# Nanobody substitutions at a helical surface of a DUF721 protein

The site on this DUF721 domain-containing protein from Bacillota poses a problem of mixed chemistry. Its largely helical surface sets methionine, isoleucine and aromatic side chains among charged and polar ones, so a binder must cover nonpolar patches without leaving buried polar groups unpaired. The binder here is a nanobody (VHH). Computation, rather than measurement, supplies every structure and every judgment of whether binding rises, falls or holds.

Target sequence: MKKPDFDTFRAIFLACLGRHNSSAVEVSQWQELGGIELRRQILESVNKKLIEGWGLSFEVNSRLLQLAGPVESVIIQAYHEFNTIFMMEKINKKIRARLN

Starting nanobody: EVQLVESGGGVVQPGGSLRLSCAASGFTSSILASYWYRQAAGIERELIASILKTGSTAYVKSVKGRFTISRDNSENTMYLQMNSLRAEDTGLYYCATLTERNPYSVEPDHWGQGTLVTVSS

Numbering is sequential along each chain and follows no antibody scheme. Each variant is built on and compared with the current lead, initially the starting nanobody, and its substitutions are carried forward only if predicted binding improves.

## 1. S105G

For S105G, the predicted direction of binding is downward. Ser105, in the binder's CDR3 loop, only grazes target His80, yet the glycine variant cannot be placed confidently on the target. Glycine adds backbone freedom, which may unsettle the loop.

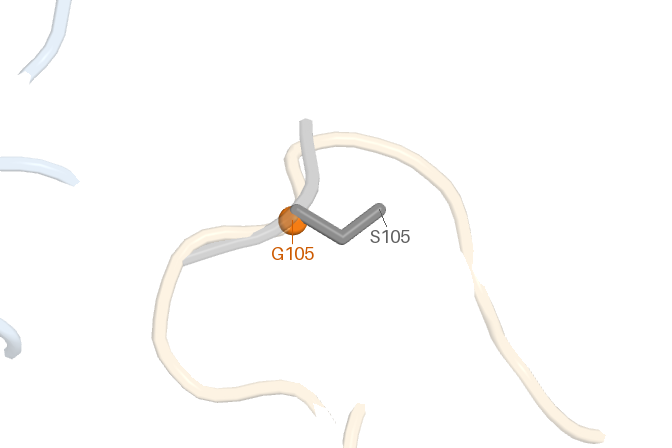
Close-up of S105G, with the old side chain gray and the new one orange; target residues, blue elsewhere, are too distant to be drawn. In every panel, a dashed line is a polar contact in that particular model; the description keeps to bonds found in a majority of the models.

## 2. K53I

Introducing K53I gives a predicted decline in binding. Lys53 in CDR2 makes only marginal contact with target Arg63 and Gln77, and the variant has no reliable bound model. Isoleucine may suit these polar surroundings poorly, but the contacts do not establish a cause.

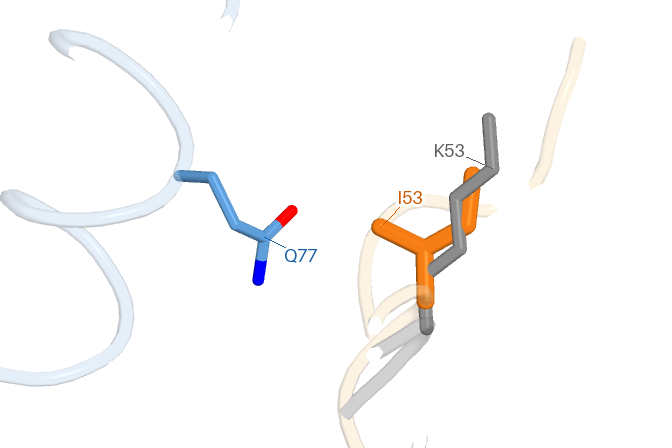
K53I beside target Gln77.

## 3. Y59F

Once Y59F is in place, the binder is expected to bind about as before. Both rings at this CDR2 position just brush target Met88, suggesting that the tyrosine hydroxyl contributes little. The current lead keeps Tyr59.

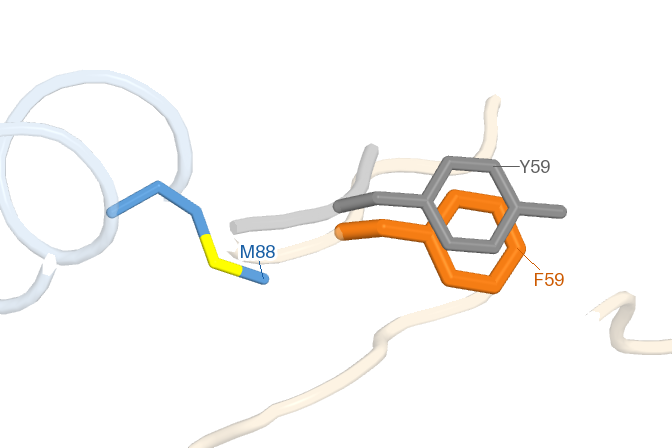
Y59F with target Met88.

## 4. Y104L

With Y104L, computed binding moves downward. Tyr104 in CDR3 rests against target Phe6 and Ile76, a nonpolar patch suited to its broad ring. Leucine is also hydrophobic but may have an unsuitable shape, although its placement is too uncertain to confirm this.

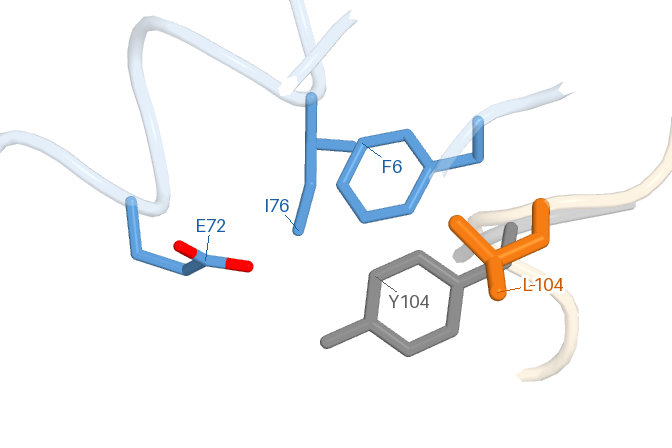
Y104L with target Phe6, Glu72 and Ile76.

## 5. V106L

Introduce V106L and the result is a decline in predicted binding. Val106 in CDR3 sits against target Tyr79 and Asn83, whereas the leucine variant yields no dependable arrangement. The longer side chain may be difficult to accommodate against this helix.

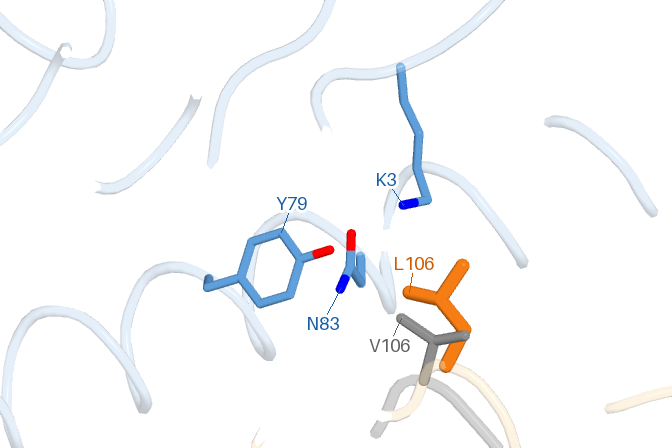
V106L with target Lys3, Tyr79 and Asn83.

## 6. S50D

Once it carries S50D, the binder is predicted to bind more loosely. Ser50 in CDR2 lies at the edge of contact with target Thr84 and Met88. The variant's binding geometry is unresolved, but neither neighbor offers a countercharge, so sheltering an aspartate from water here is probably costly.

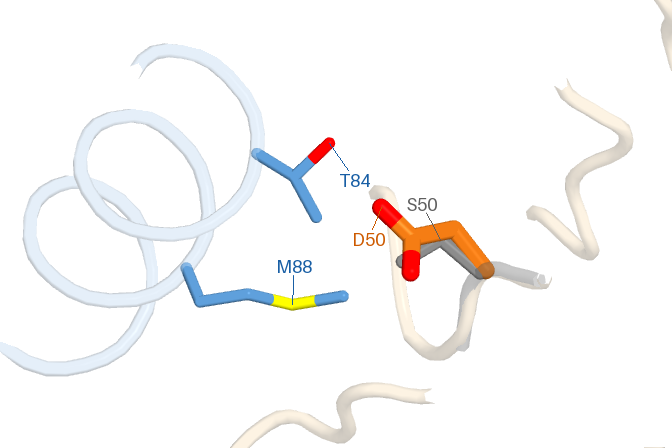
S50D laid onto the current lead's pose, with target Thr84 and Met88.

## 7. P103T

The modelled effect of P103T on binding is downward. Pro103 in CDR3 lies against target Ile76, and its backbone hydrogen-bonds to target His80. No trustworthy complex emerges with threonine, perhaps because the proline ring holds the backbone in the shape these interactions need.

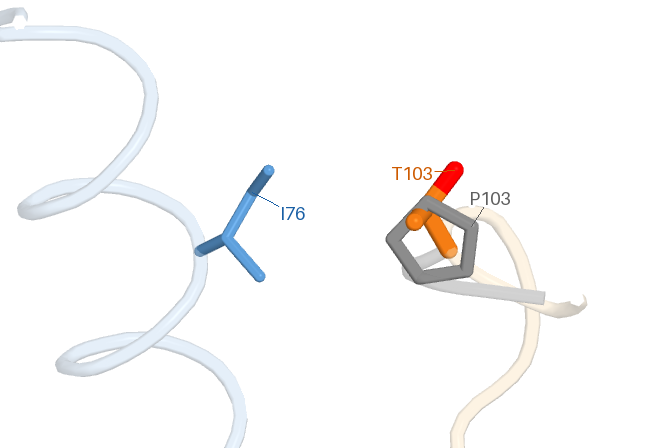
P103T laid onto the current lead's pose, with target Ile76.

## 8. T54Q+A58L

Introducing T54Q+A58L brings a predicted decline in binding. In CDR2, Thr54 contacts target Arg63 through packing and a backbone hydrogen bond, and also hydrogen-bonds to target Glu81. The binder's Ala58 meets target Met88. Both replacements are larger and could crowd these close contacts, but the variant has no reliable pose and neither substitution is tested alone.

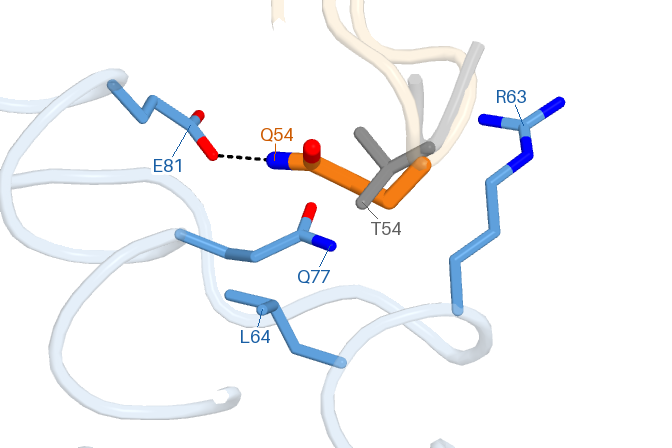
T54Q with target Arg63, Leu64, Gln77 and Glu81.

## 9. P103V

With P103V in place, the binder is expected to hold the target more loosely. Valine could in principle replace proline's nonpolar contact with target Ile76, yet this variant also lacks a convincing bound model. Since polar and nonpolar replacements of similar size both fall behind, proline's ring and backbone restraint probably matter more than hydrophobicity alone.

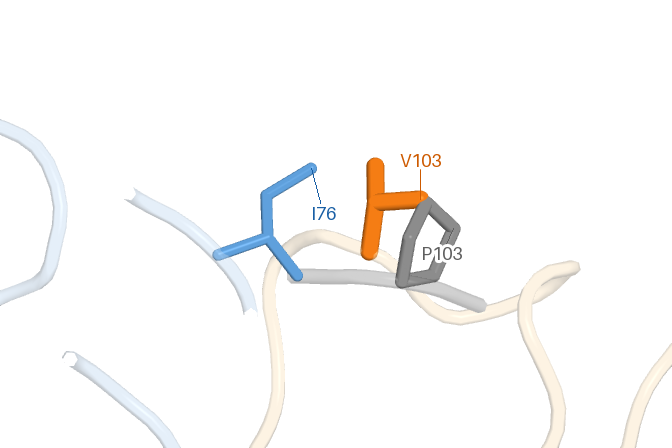
P103V laid onto the current lead's pose, with target Ile76.

## 10. Y104I

For Y104I, predicted binding shows no clear movement. Ile104 keeps the CDR3 contact with target Phe6 but loses that with Ile76, and the binder's Val106 no longer packs against target Tyr79 and Asn83. The contacts do not explain why these losses are tolerated. An aromatic ring appears dispensable, and the contrast with leucine suggests that branching matters. The starting nanobody remains the current lead.

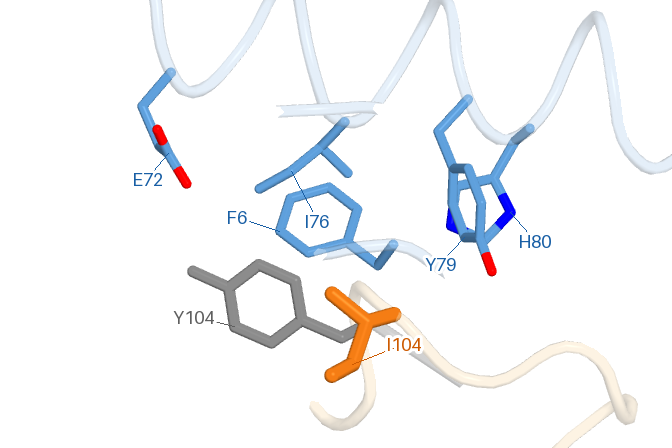
Y104I with target Phe6, Glu72, Ile76, Tyr79 and His80.

## 11. Y59R+L98F

Introduce Y59R+L98F and computed binding declines. The binder's Tyr59 only skims target Met88, while Leu98 in CDR3 leans on target His80. The variant's contacts cannot be assigned with confidence. A new charge near methionine or a bulky ring against histidine could be responsible, and the pairing leaves both possibilities open.

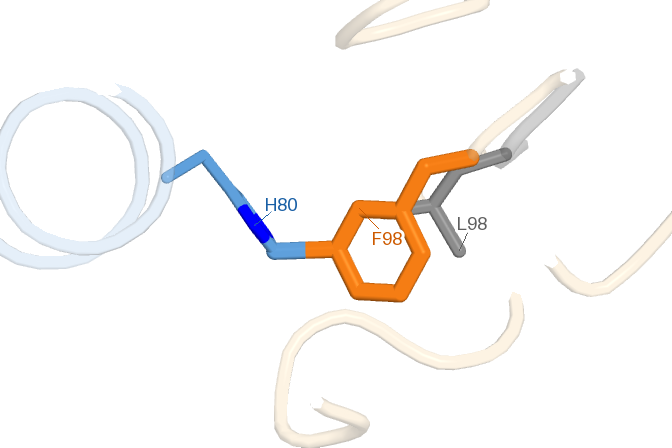
L98F beside target His80.

## 12. V106P

Once V106P is in place, the binder is predicted to bind more tightly. Valine's packing against target Tyr79 and Asn83 gives way to a hydrogen bond between the Pro106 backbone and Asn83. Elsewhere, the binder's Ser56 loses its hydrogen bond to target Asn61.

Proline is compact and restricts the backbone, so it may hold CDR3 in a useful shape while avoiding the bulk of leucine. This variant becomes the current lead.

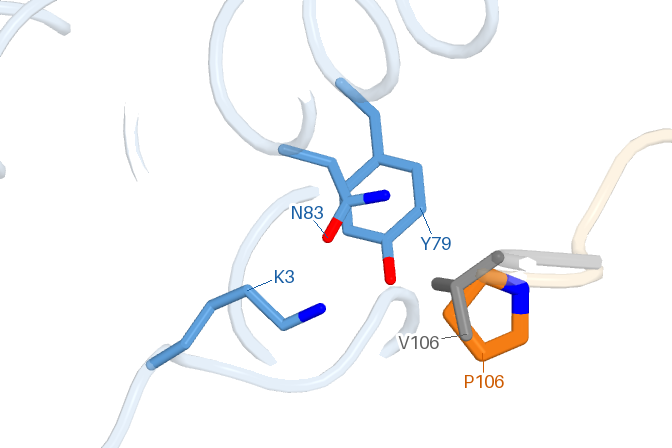
V106P with target Lys3, Tyr79 and Asn83.

## 13. L52F

For L52F, the predicted direction of binding is upward. Leu52 in CDR2 packs against target Glu81, whereas Phe52 spans His80, Glu81 and Thr84. The flat ring reaches across a turn of the helix, and this broader coverage plausibly explains the gain.

The binder's Ser56 also switches its hydrogen bond from target Glu81 to Asn61, its Tyr104 gains one to target Glu72, and its Leu47 loses packing against target Met87. L52F joins V106P in the current lead.

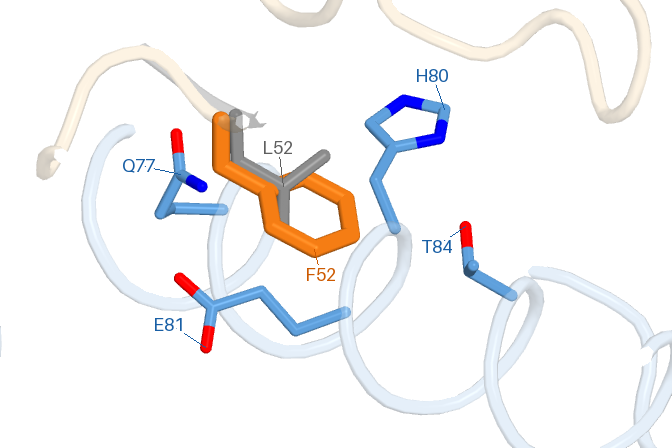
L52F with target Gln77, His80, Glu81 and Thr84.

## 14. P106N

Introducing P106N produces a decline in modelled binding. In the current lead, Pro106 makes only light contact with target Lys3, Tyr79, Asn83 and Met87. Asn106 forms hydrogen bonds to Lys3 and Tyr79, while the bond between binder Tyr104 and target Glu72 disappears. New hydrogen bonds must compete with water, and here they may not repay the loss of loop restraint. Pro106 is retained.

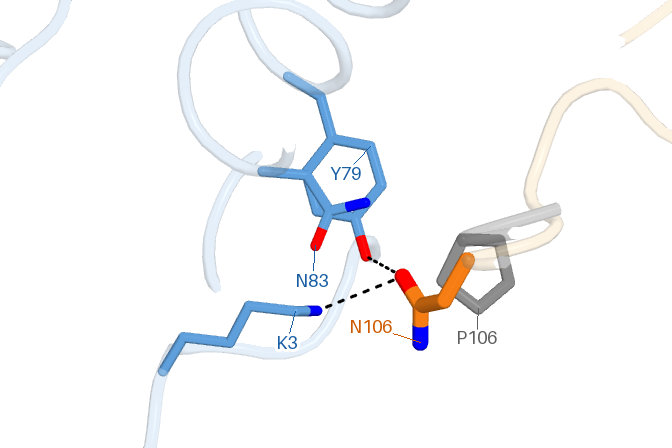
P106N with target Lys3, Tyr79 and Asn83.

## 15. S50N+P103W

Once it carries S50N+P103W, the binder is predicted to bind far more loosely. Asparagine enlarges a small CDR2 residue near target Thr84 and Met88, and tryptophan replaces the CDR3 proline that engages target Ile76 and His80. No credible bound arrangement results. Earlier substitutions at each position are also unfavorable, so either or both may contribute.

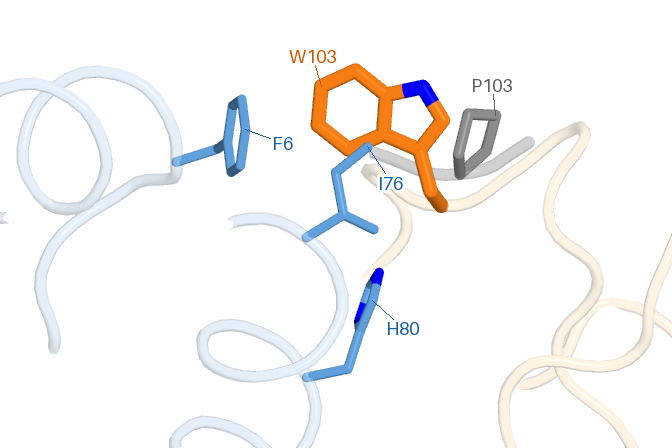
P103W with target Phe6, Ile76 and His80.

## 16. Y35S+L98K

With Y35S+L98K, computed binding moves upward. Tyr35 in CDR1 scarcely reaches target Thr84, and Ser35 has no consistent target contact. Lys98 preserves leucine's packing against target His80, presumably through the hydrocarbon part of its side chain.

The new contacts arise at the binder's Leu32, which settles against target Ile76, Gln77 and His80. Meanwhile, binder Glu46 and Thr54 lose packing against target Ile91 and Gln77, respectively, and binder Ser56 loses its hydrogen bond to target Asn61. Removing the tyrosine ring may let CDR1 approach the helix, but neither substitution can be credited alone. Both enter the current lead.

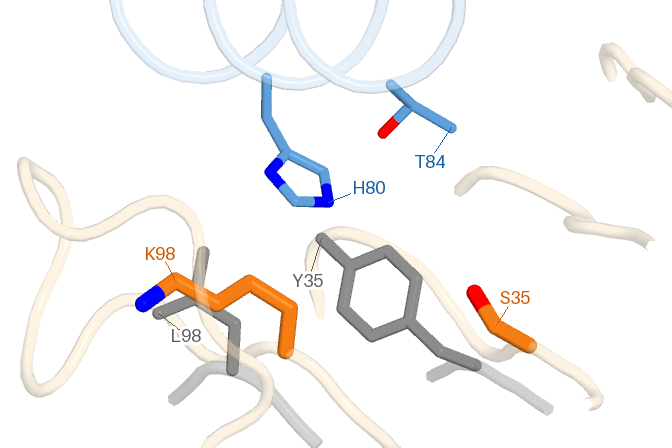
Y35S+L98K with target His80 and Thr84.

## 17. F52L+K53F

Introduce F52L+K53F and the result is a large decline in predicted binding. The pair removes the CDR2 ring that covers target His80, Glu81 and Thr84, and adds one where Lys53 only brushes target Leu67 and Gln77. The variant cannot be positioned reliably. The earlier advantage of Phe52 over leucine suggests that the reversal contributes and that a neighboring ring cannot compensate, though losing Lys53 may add its own penalty.

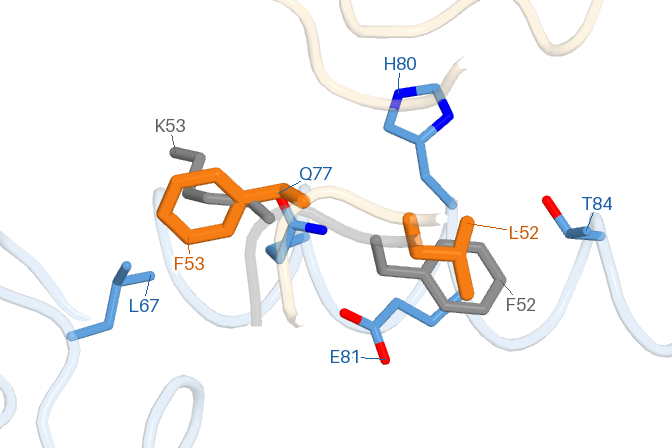
F52L+K53F with target Leu67, Gln77, His80, Glu81 and Thr84.

## Final design

The best design combines Y35S+L52F+L98K+V106P. It is predicted to bind far better than the starting nanobody, and its interface is modelled with confidence.

Final nanobody: EVQLVESGGGVVQPGGSLRLSCAASGFTSSILASSWYRQAAGIERELIASIFKTGSTAYVKSVKGRFTISRDNSENTMYLQMNSLRAEDTGLYYCATKTERNPYSPEPDHWGQGTLVTVSS

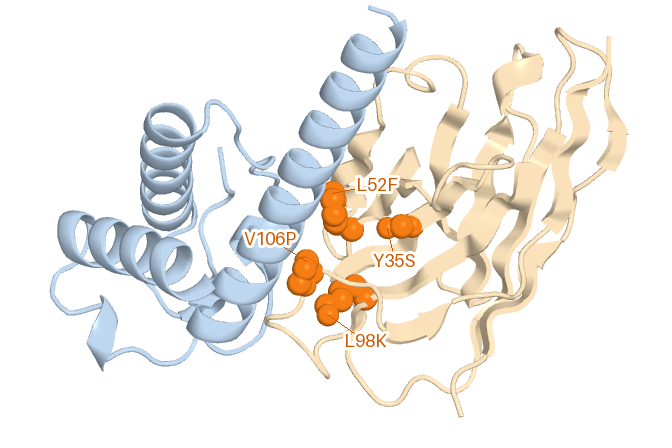
The whole final complex, with the target pale blue, the binder pale orange and side chains that differ from the start as orange spheres.

## What the target asks of a binder

The predictions favor close packing along the target helix around Ile76, Gln77, His80, Glu81 and Thr84. The binder supplies an aromatic ring at position 52, an aliphatic side chain at 32 and a flexible one at 98, all converging on target His80. Lys98 is supported only in combination with the small Ser35.

In CDR3, the models favor proline at both 103 and 106, probably for control of loop shape. Position 104 presents nonpolar surface to target Phe6, with tyrosine and isoleucine performing similarly in the starting background.

Other contacts in the final model are not tested individually. The binder's Leu47, Ala58 and Val60 cover the nonpolar patch of target Met87, Met88 and Ile91. On the polar side, binder Thr54 hydrogen-bonds to target Asn61 and Glu81, Ser56 to target Glu59, and Lys61 through a backbone bond to target Asn92, while binder Glu46 forms a salt bridge with target Lys94. Binder Lys61 and Arg71 remain near target Arg96 and Arg63, respectively, and these like charges may repel.

The predictions argue against glycine at binder position 105, aspartate at 50, isoleucine at 53, leucine at 104 or 106, and enlarging 54 and 58 together. They also disfavor giving up either CDR3 proline, even when, as at 106, the replacement adds hydrogen bonds to the target.